# Nanobody mutations against the bacterial Rho-binding antiterminator

Target, the bacterial Rho-binding antiterminator: MNATYQSYRPINCEFHDLLEDLATARRLTRVAYLDDAGTMRRGDGVITDVYARQGEEFLSMDSGETIRLDRLVEVHGQTLASFGNADGCAL

Starting nanobody, numbered sequentially rather than by an antibody scheme: QLQLVESGGGLVQAGGSLRLSCTASGSTRRMGWFRQGPGKEREFVAVIHVGSGYTYYVDSVKGRFTISRDNAKNTLYLQMNSLKSEDTAVYYCAAKSADPLVKEDYWGKGTRVTVSS

Predicted complex (target, then binder):
């Protein structure tokens, strides 16, 4: 369990593109992520927004859930880890 | 083909300010600035995500440089404050097309910034 806040690390830019495309299409999407306690959570829903706040990036689900992007594990069958390092989201 | 045209480079004294501009000919999903100093490899400076508004900077410019975008003008800006001699470089605008079928990055020709002491 990680009880200490961790600084946001940008995710791979192609994975970010996937999130925005799914949100734009309003596609029913399976999402897996780690909550604040480090526990894996899963859910199905529509990504309603992808946004930045105070130097961090988030997505919102139609359930009302808000997830910091670097906590994502798997979205729409694609694992964040399989997309490689985030180079500060360089092009 | 997406075209990127930079402007705003020049000679400025250390501690001074300069604003770079880059106009894109088409829709983009990410835009950013890179720079190449004398005898150095090109390095990342800053990026903005057009959709989310997220911005990210290399550590050496945080607090001094601000990236922003004017959607109506399709123009990217880099406000550079508290300039140092180590900021001397050719600055390149770069972009990823909004078209998901286009995989290539696009680059401007660069604008030179010289910071004198």
């Amino acid at each position: 369990m990680n009880a200490t806040y961790q600084s946001y690390r940008p995710i791979n830019c192609e994975f970010h593109d996937l999130l925005e495309d799914l949100a734009t299409a309003r596609r029913l999407t399976r999402v897996a992520y780690l909550d604040d306690a480090g526990t894996m959570r899963r859910g199905d829903g529509v990504i309603t927004d992808v946004y930045a706040r105070q130097g961090e990036e988030f997505l919102s689900m139609d359930s009302g859930e808000t997830i910091r992007l670097d906590r994502l594990v798997e979205v729409h069958g694609q694992t964040l880890a399989s997309f490689g390092n985030a180079d500060g989201c360089a092009l | 083909q997406l075209q990127l045209v930079e402007s705003g480079g020049g000679l400025v004294q250390a501690g001074g300010s300069l604003r770079l501009s880059c106009t894109a000919s088409g829709s983009t999903r990410r835009m950013g600035w890179f720079r190449q100093g004398p005898g150095k490899e090109r390095e990342f400076v800053a990026v903005i995500h057009v959709g989310s508004g997220y911005t990210y900077y290399v550590d050496s410019v945080k607090g001094r440089f601000t990236i922003s975008r004017d959607n109506a003008k399709n123009t990217l800006y880099l406000q550079m404050n508290s300039l140092k001699s180590e900021d001397t470089a050719v600055y390149y605008c770069a972009a990823k097309s909004a078209d998901p079928l286009v995989k290539e990055d696009y680059w401007g020709k660069g604008t030179r910034v010289t910071v004198s002491s």

Every structure and outcome here is a computational prediction, not a laboratory measurement.

## Step 1

Problem: The starting design is the first reference, and its contacts are unknown because it cannot be placed reliably on the target. The mutation p.Arg29Asn removes a positive charge from the binder's first binding loop, CDR1. Is this variant predicted to bind worse?

Solution: Yes, worse. Its placement is also uncertain, so no particular contact explains the loss.

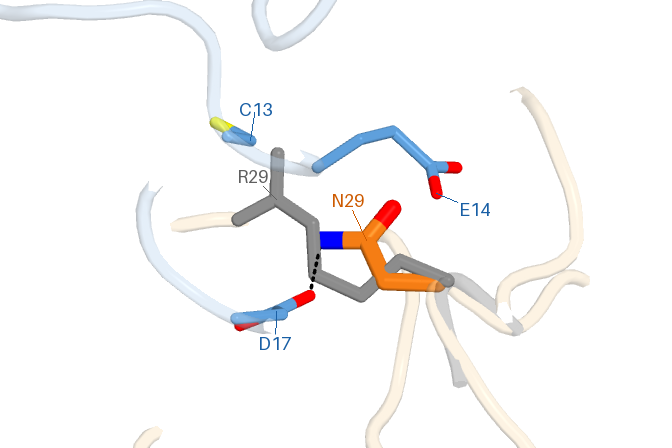
The p.Arg29Asn site, with the old side chain overlaid in gray, the new one in orange and target Cys13, Glu14 and Asp17 in blue. Only one of the repeated predictions is pictured each time, with dashes for its possible hydrogen bonds; the text counts only contacts that most of the models share.

## Step 2

Problem: What is the predicted binding outcome of p.Arg30Tyr, which trades the neighboring CDR1 arginine for a neutral aromatic residue?

Solution: A reduction. The charge may matter, but there are no dependable contacts to confirm it.

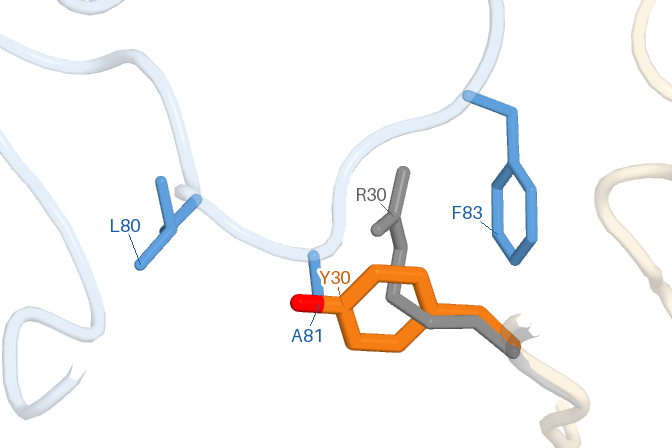
The p.Arg30Tyr site with target Leu80, Ala81 and Phe83.

## Step 3

Problem: In the binder's CDR2 loop, p.Ser52Asn/p.Tyr54Ile enlarges a small polar residue and replaces a ring with a branched chain. Does it leave predicted affinity intact?

Solution: No, predicted affinity drops. The binding geometry remains unsettled, and either mutation could be responsible.

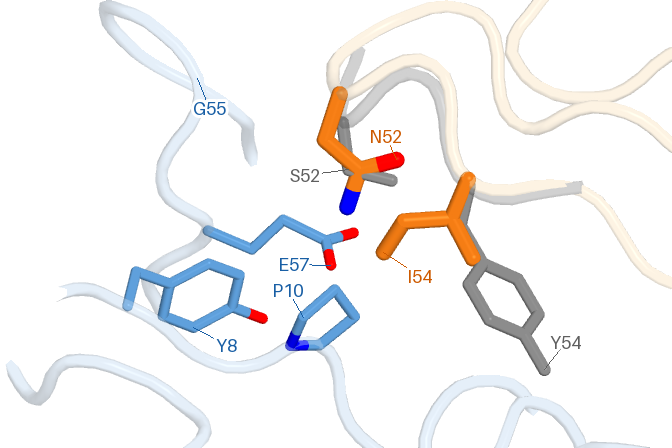
The p.Ser52Asn/p.Tyr54Ile sites with target Tyr8, Pro10, Gly55 and Glu57.

## Step 4

Problem: The mutation p.Tyr54Arg puts a flexible, positive side chain in place of that CDR2 ring. Is the variant expected to bind worse than the reference?

Solution: Yes, worse. Position 54 may be poorly suited to charge, although no reliable contacts support this inference.

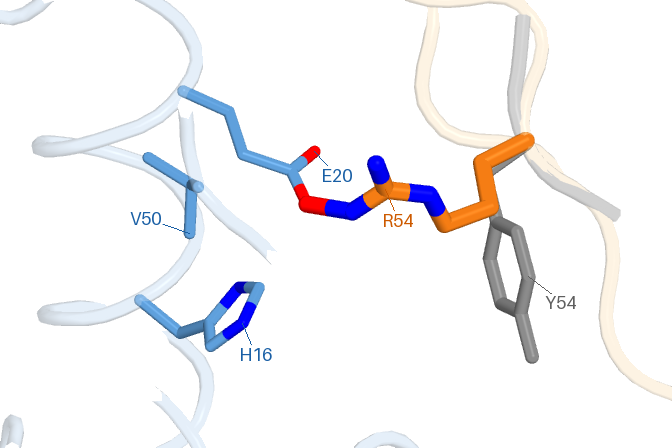
The p.Tyr54Arg site with target His16, Glu20 and Val50.

## Step 5

Problem: What is the computed binding outcome of p.Arg29Glu, a charge reversal in CDR1?

Solution: A reduction. The contacts are unresolved, but losses with both neutral and acidic replacements suggest that positive charge is useful here.

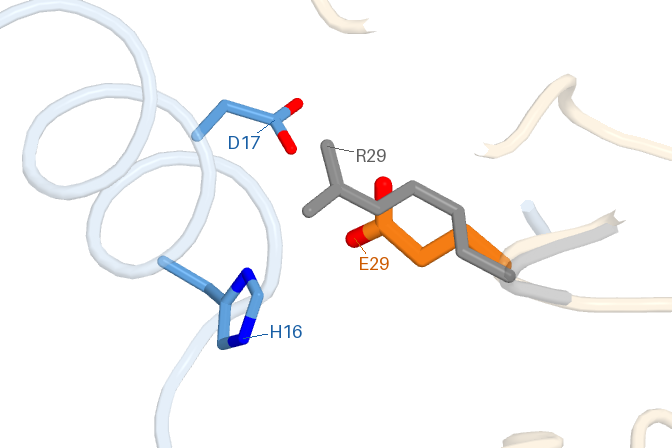
The p.Arg29Glu site with target His16 and Asp17.

## Step 6

Problem: Just past CDR2, p.Tyr56Gly removes an entire side chain. Does the binder keep its predicted affinity?

Solution: Yes, it is about the same, and the reference stays. Gly56 has no consistent target partner, and the ring apparently contributes little in this background.

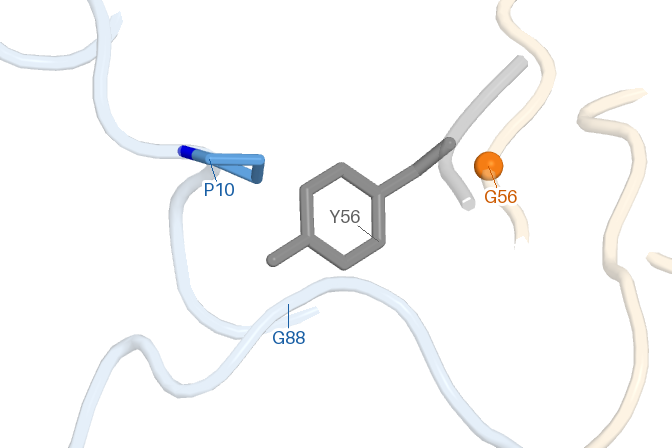
The p.Tyr56Gly site with target Pro10 and Gly88.

## Step 7

Problem: Is p.Ser52Tyr, which adds a bulky ring to CDR2, predicted to bind worse than the reference?

Solution: Yes, worse. Crowding is a possible cause, but the modelled complex is too uncertain to show it.

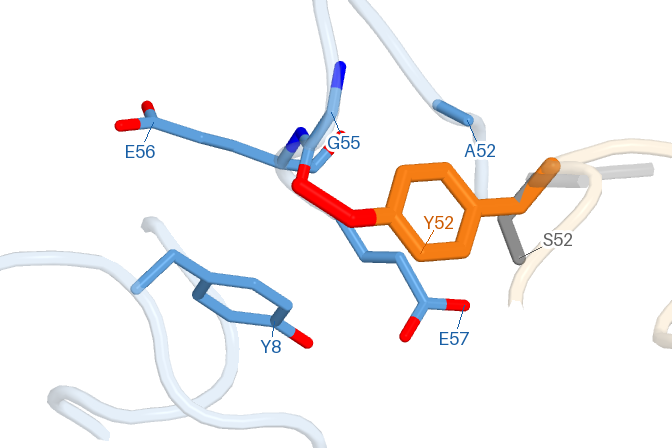
The p.Ser52Tyr site with target Tyr8, Ala52, Gly55, Glu56 and Glu57.

## Step 8

Problem: The pair p.Arg30Asn/p.Gly53Arg removes an arginine from CDR1 and places one at a CDR2 glycine. What happens to predicted binding?

Solution: It weakens, and no clear binding position emerges. Preserving net charge is evidently not enough, though the two effects cannot be separated.

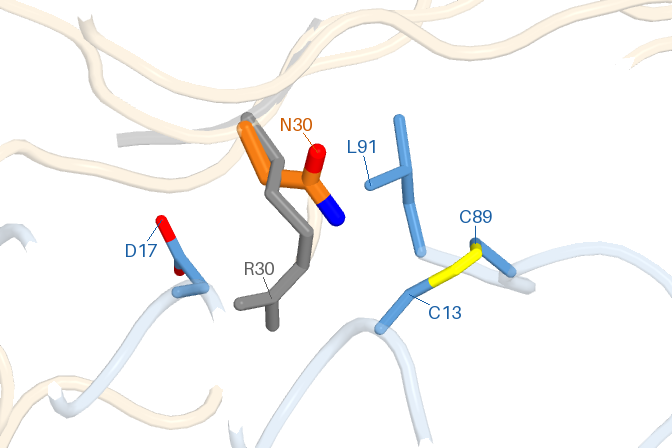
The p.Arg30Asn site with target Cys13, Asp17, Cys89 and Leu91.

## Step 9

Problem: Does p.Arg29Trp/p.Tyr54Trp, which puts large indole rings in CDR1 and CDR2, leave computed affinity intact?

Solution: No, computed affinity falls. The extra aromatic surface yields no well-defined interface, and neither mutation can be blamed alone.

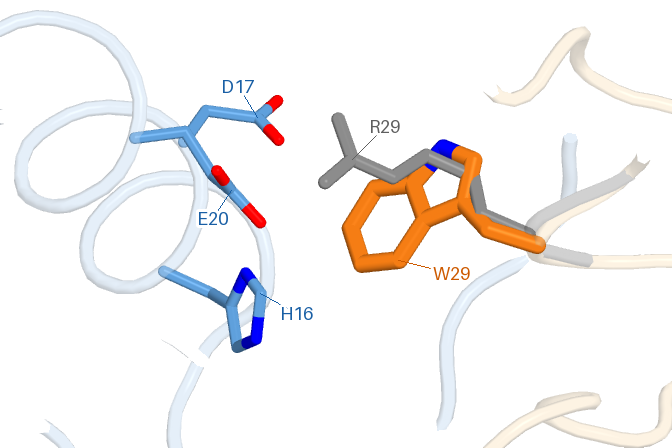
The p.Arg29Trp site with target His16, Asp17 and Glu20.

## Step 10

Problem: At the base of the binder's CDR3 loop, p.Ala95Leu enlarges a nonpolar side chain. Is this variant predicted to bind worse?

Solution: No, the two are comparable, and the starting design remains the reference. Leu95 only grazes target Leu91, probably too lightly to matter.

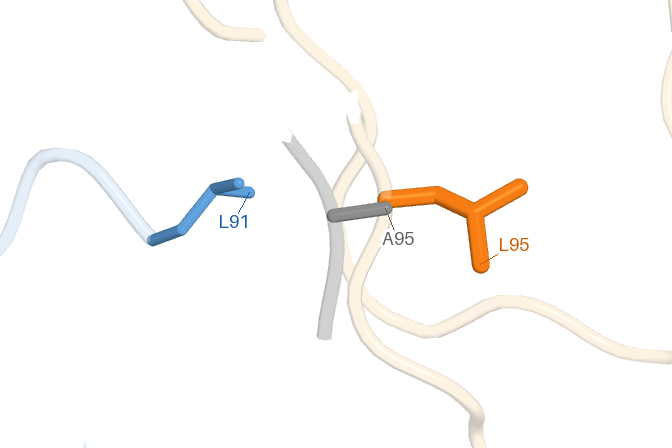
The p.Ala95Leu site with target Leu91.

## Step 11

Problem: What is the modelled binding outcome of p.Ser52Lys/p.Ala95Val, which adds a long, positive side chain to CDR2 and a branched one to CDR3?

Solution: A reduction, with no trustworthy contacts to explain it. Enlarging position 52 again accompanies a loss, but Val95 may contribute.

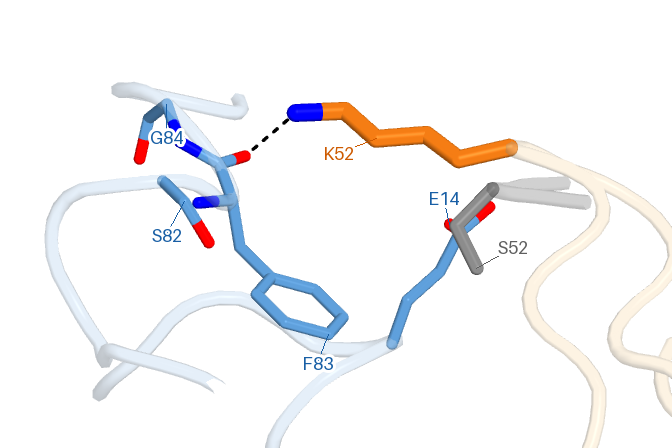
The p.Ser52Lys site with target Glu14, Ser82, Phe83 and Gly84.

## Step 12

Problem: In CDR2, p.His49Met/p.Tyr54Phe replaces a polar imidazole with a flexible thioether and removes the tyrosine hydroxyl. Neither original residue has established contacts. Does predicted affinity stay the same?

Solution: No, predicted affinity actually increases greatly, and this variant becomes the reference. The binder now takes a defined position, with Met49 against target Cys13 and Phe54 nestled among target Tyr8, Pro10, Ala52, Gly55 and Glu57.

Less polar side chains plausibly suit these sites because burying them sacrifices fewer hydrogen bonds to water. The mutations arrive together, so the credit belongs to the pair.

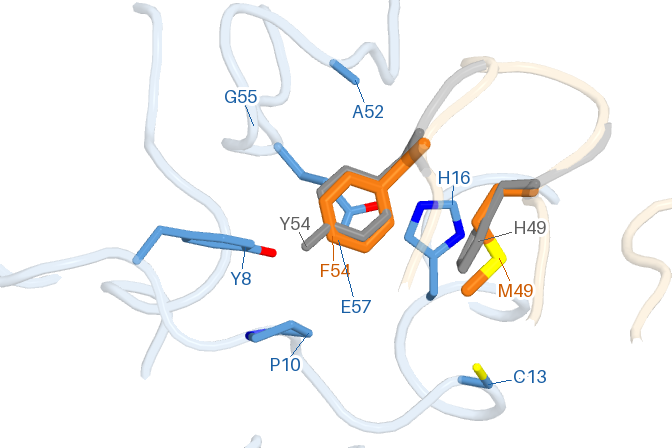
The p.His49Met/p.Tyr54Phe sites with target Tyr8, Pro10, Cys13, His16, Ala52, Gly55 and Glu57.

## Step 13

Problem: In the new reference, binder Met49 touches Cys13 on a target helix, and binder Ser52 rests against Tyr51 on a target strand. Is p.Met49Tyr/p.Ser52Glu expected to bind worse?

Solution: Yes, far worse, and the binder loses its defined position. A rigid ring may not fit where methionine does, or glutamate may bring unwelcome bulk and charge to an acidic target.

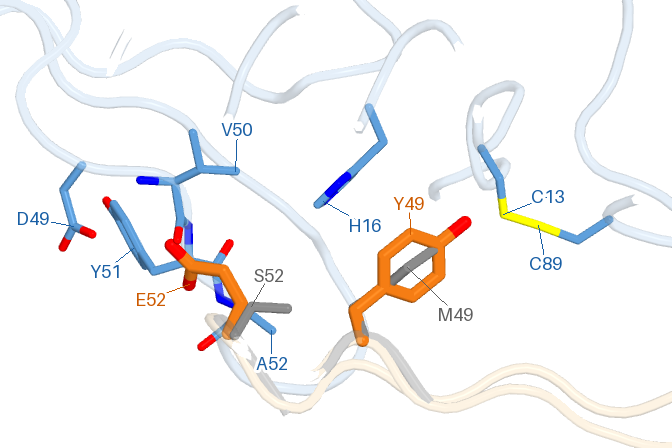
The p.Met49Tyr/p.Ser52Glu sites with target Cys13, His16, Asp49, Val50, Tyr51, Ala52 and Cys89.

## Step 14

Problem: Binder Arg30 forms a salt bridge with target Asp17. It also hydrogen-bonds to the backbone of target Cys13 and Ala90 and lies against Cys13 and Leu91. What is the predicted binding outcome of p.Arg30Tyr in this background?

Solution: A large reduction, leaving no reliable placement. Arginine links the target's helix to its C-terminal tail, and tyrosine probably fails because it has neither the charge nor the multiple hydrogen-bond donors for that role.

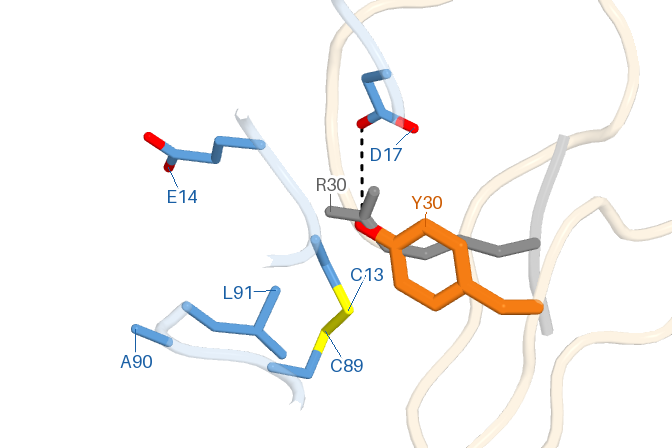
The p.Arg30Tyr site with target Cys13, Glu14, Asp17, Cys89, Ala90 and Leu91.

## Step 15

Problem: The mutation p.Arg30Val replaces the same link between target helix and tail with a short, nonpolar side chain. Does it leave predicted affinity intact?

Solution: No, predicted affinity drops sharply, and the interface becomes uncertain. Since both small and large neutral residues fail, the loss of arginine's polar interactions is a likelier cause than crowding.

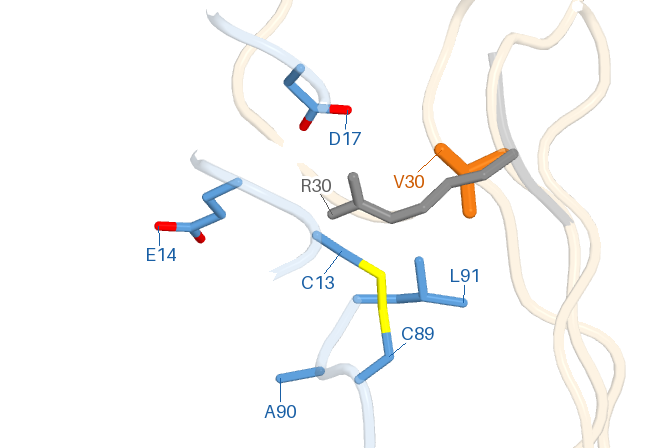
The p.Arg30Val site with target Cys13, Glu14, Asp17, Cys89, Ala90 and Leu91.

## Step 16

Problem: Binder Arg29 lies against target Asp17 and forms salt bridges with Asp17 and Asp21, while binder Ala95 just brushes target Leu91. Is p.Arg29Thr/p.Ala95Glu predicted to bind worse than the reference?

Solution: Yes, far worse, with no settled binding geometry. Threonine cannot form those salt bridges, and glutamate adds charge near a hydrophobic residue. Either could account for the loss.

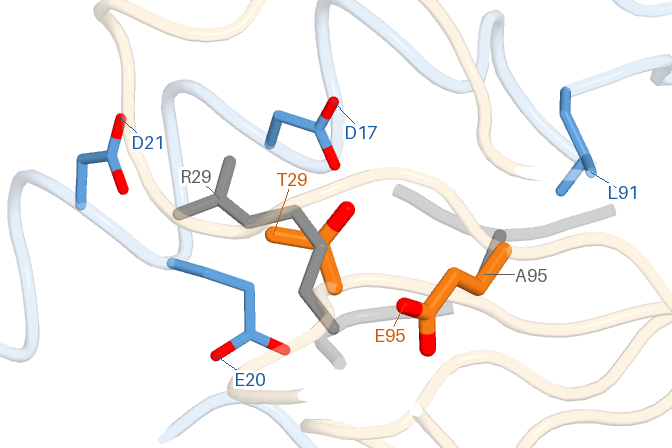
The p.Arg29Thr/p.Ala95Glu sites with target Asp17, Glu20, Asp21 and Leu91.

## Step 17

Problem: Binder Phe54 covers the target patch around Tyr8, Pro10 and Ala52, and Asp105 in CDR3 leans on target Leu91. What does shrinking both through p.Phe54Val/p.Asp105Gly do to computed binding?

Solution: It causes a large reduction, and the new contacts cannot be assigned. Valine may be too short to span the patch, while glycine may give up packing and loosen CDR3. Their separate shares are unknown.

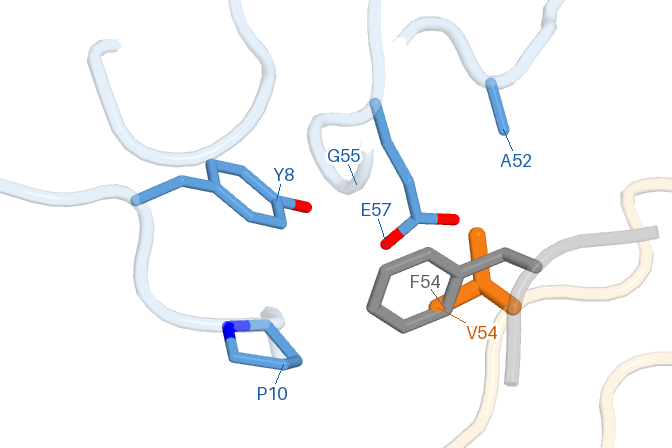
The p.Phe54Val site with target Tyr8, Pro10, Ala52, Gly55 and Glu57.

## Step 18

Problem: The single mutation p.Arg29Tyr replaces the binder's salt-bridge partner for target Asp17 and Asp21. Is predicted affinity preserved?

Solution: No, it falls steeply, and the variant has no convincing placement. Together with the other replacements at position 29, this suggests that the acidic helix needs a positive partner and that bulk is no substitute.

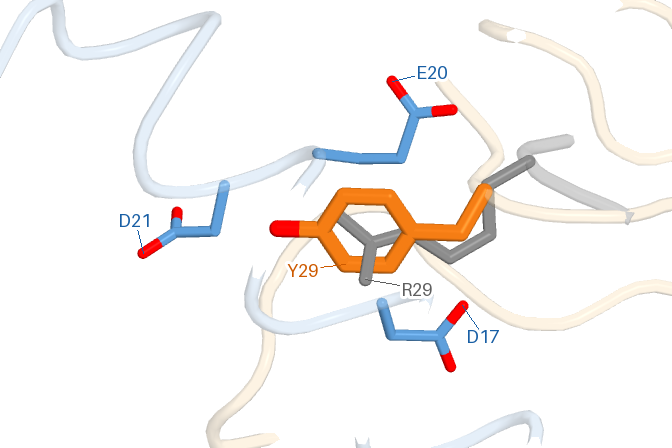
The p.Arg29Tyr site with target Asp17, Glu20 and Asp21.

## Step 19

Problem: Binder Lys96 in CDR3 makes only glancing contact with target Asp17 and Leu91. Is p.Lys96Arg, which keeps the positive charge, predicted to bind worse than the reference?

Solution: No, it is better, and it becomes the reference. Arg96 forms salt bridges with target Glu14 and Asp17. Binder Arg30 also gains a salt bridge to target Glu14, while losing its hydrogen bond to the Cys13 backbone. Arginine's longer reach and broad guanidinium group probably engage carboxylates that lysine misses.

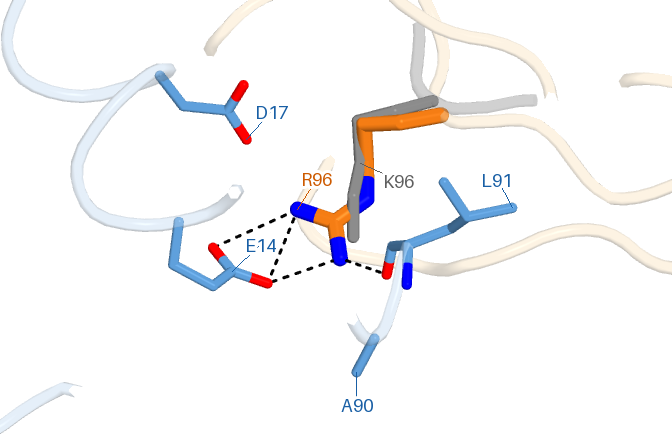
The p.Lys96Arg site with target Glu14, Asp17, Ala90 and Leu91.

## What this target wants from a binder

The best design overall carries p.His49Met/p.Tyr54Phe/p.Lys96Arg. It is predicted to bind far better than the start, with moderate confidence in the modelled interface.

Final sequence: QLQLVESGGGLVQAGGSLRLSCTASGSTRRMGWFRQGPGKEREFVAVIMVGSGFTYYVDSVKGRFTISRDNAKNTLYLQMNSLKSEDTAVYYCAARSADPLVKEDYWGKGTRVTVSS

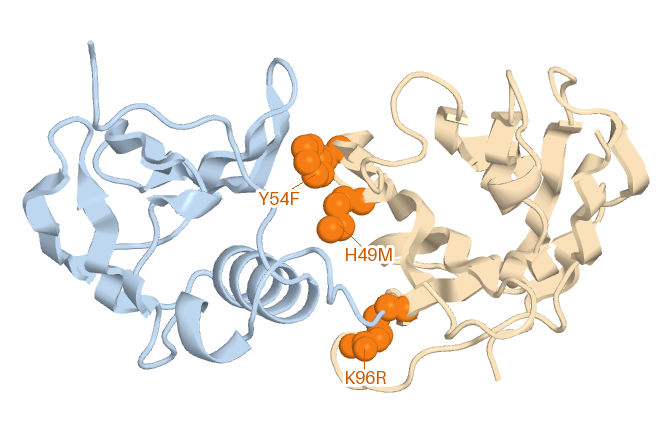
The whole final complex, with the target in pale blue, the binder in pale orange and the side chains that differ from the start as orange spheres.

The predictions favor arginines at binder positions 29, 30 and 96, facing the target's acidic helix. Arg29 pairs with target Asp17, Glu20 and Asp21, while Arg30 and Arg96 share Glu14 and Asp17. Shape appears to matter alongside charge, since arginine outperforms lysine at 96.

They also favor nonpolar packing from CDR2, supplied jointly by Met49 against target Cys13 and His16 and by Phe54 against target Tyr8, Pro10, Ala52 and Glu57. A small residue seems best at binder position 52, where serine meets target Tyr51. Binder Tyr56 touches target Pro10, although removing it makes little difference in the starting design.

At the target's tail, Leu91 is surrounded by binder Arg30, Phe34, Ala94 and Asp105. Asp105 hydrogen-bonds to the Leu91 backbone but also sits near the like charge of target Glu14, so its net value is unresolved.

The predictions argue most clearly against replacing either CDR1 arginine with a neutral residue, reversing the charge at 29 or enlarging position 52. On evidence drawn mostly from paired mutations, they also favor keeping methionine at 49, retaining the phenyl ring at 54 and avoiding new acidic side chains against this already acidic surface.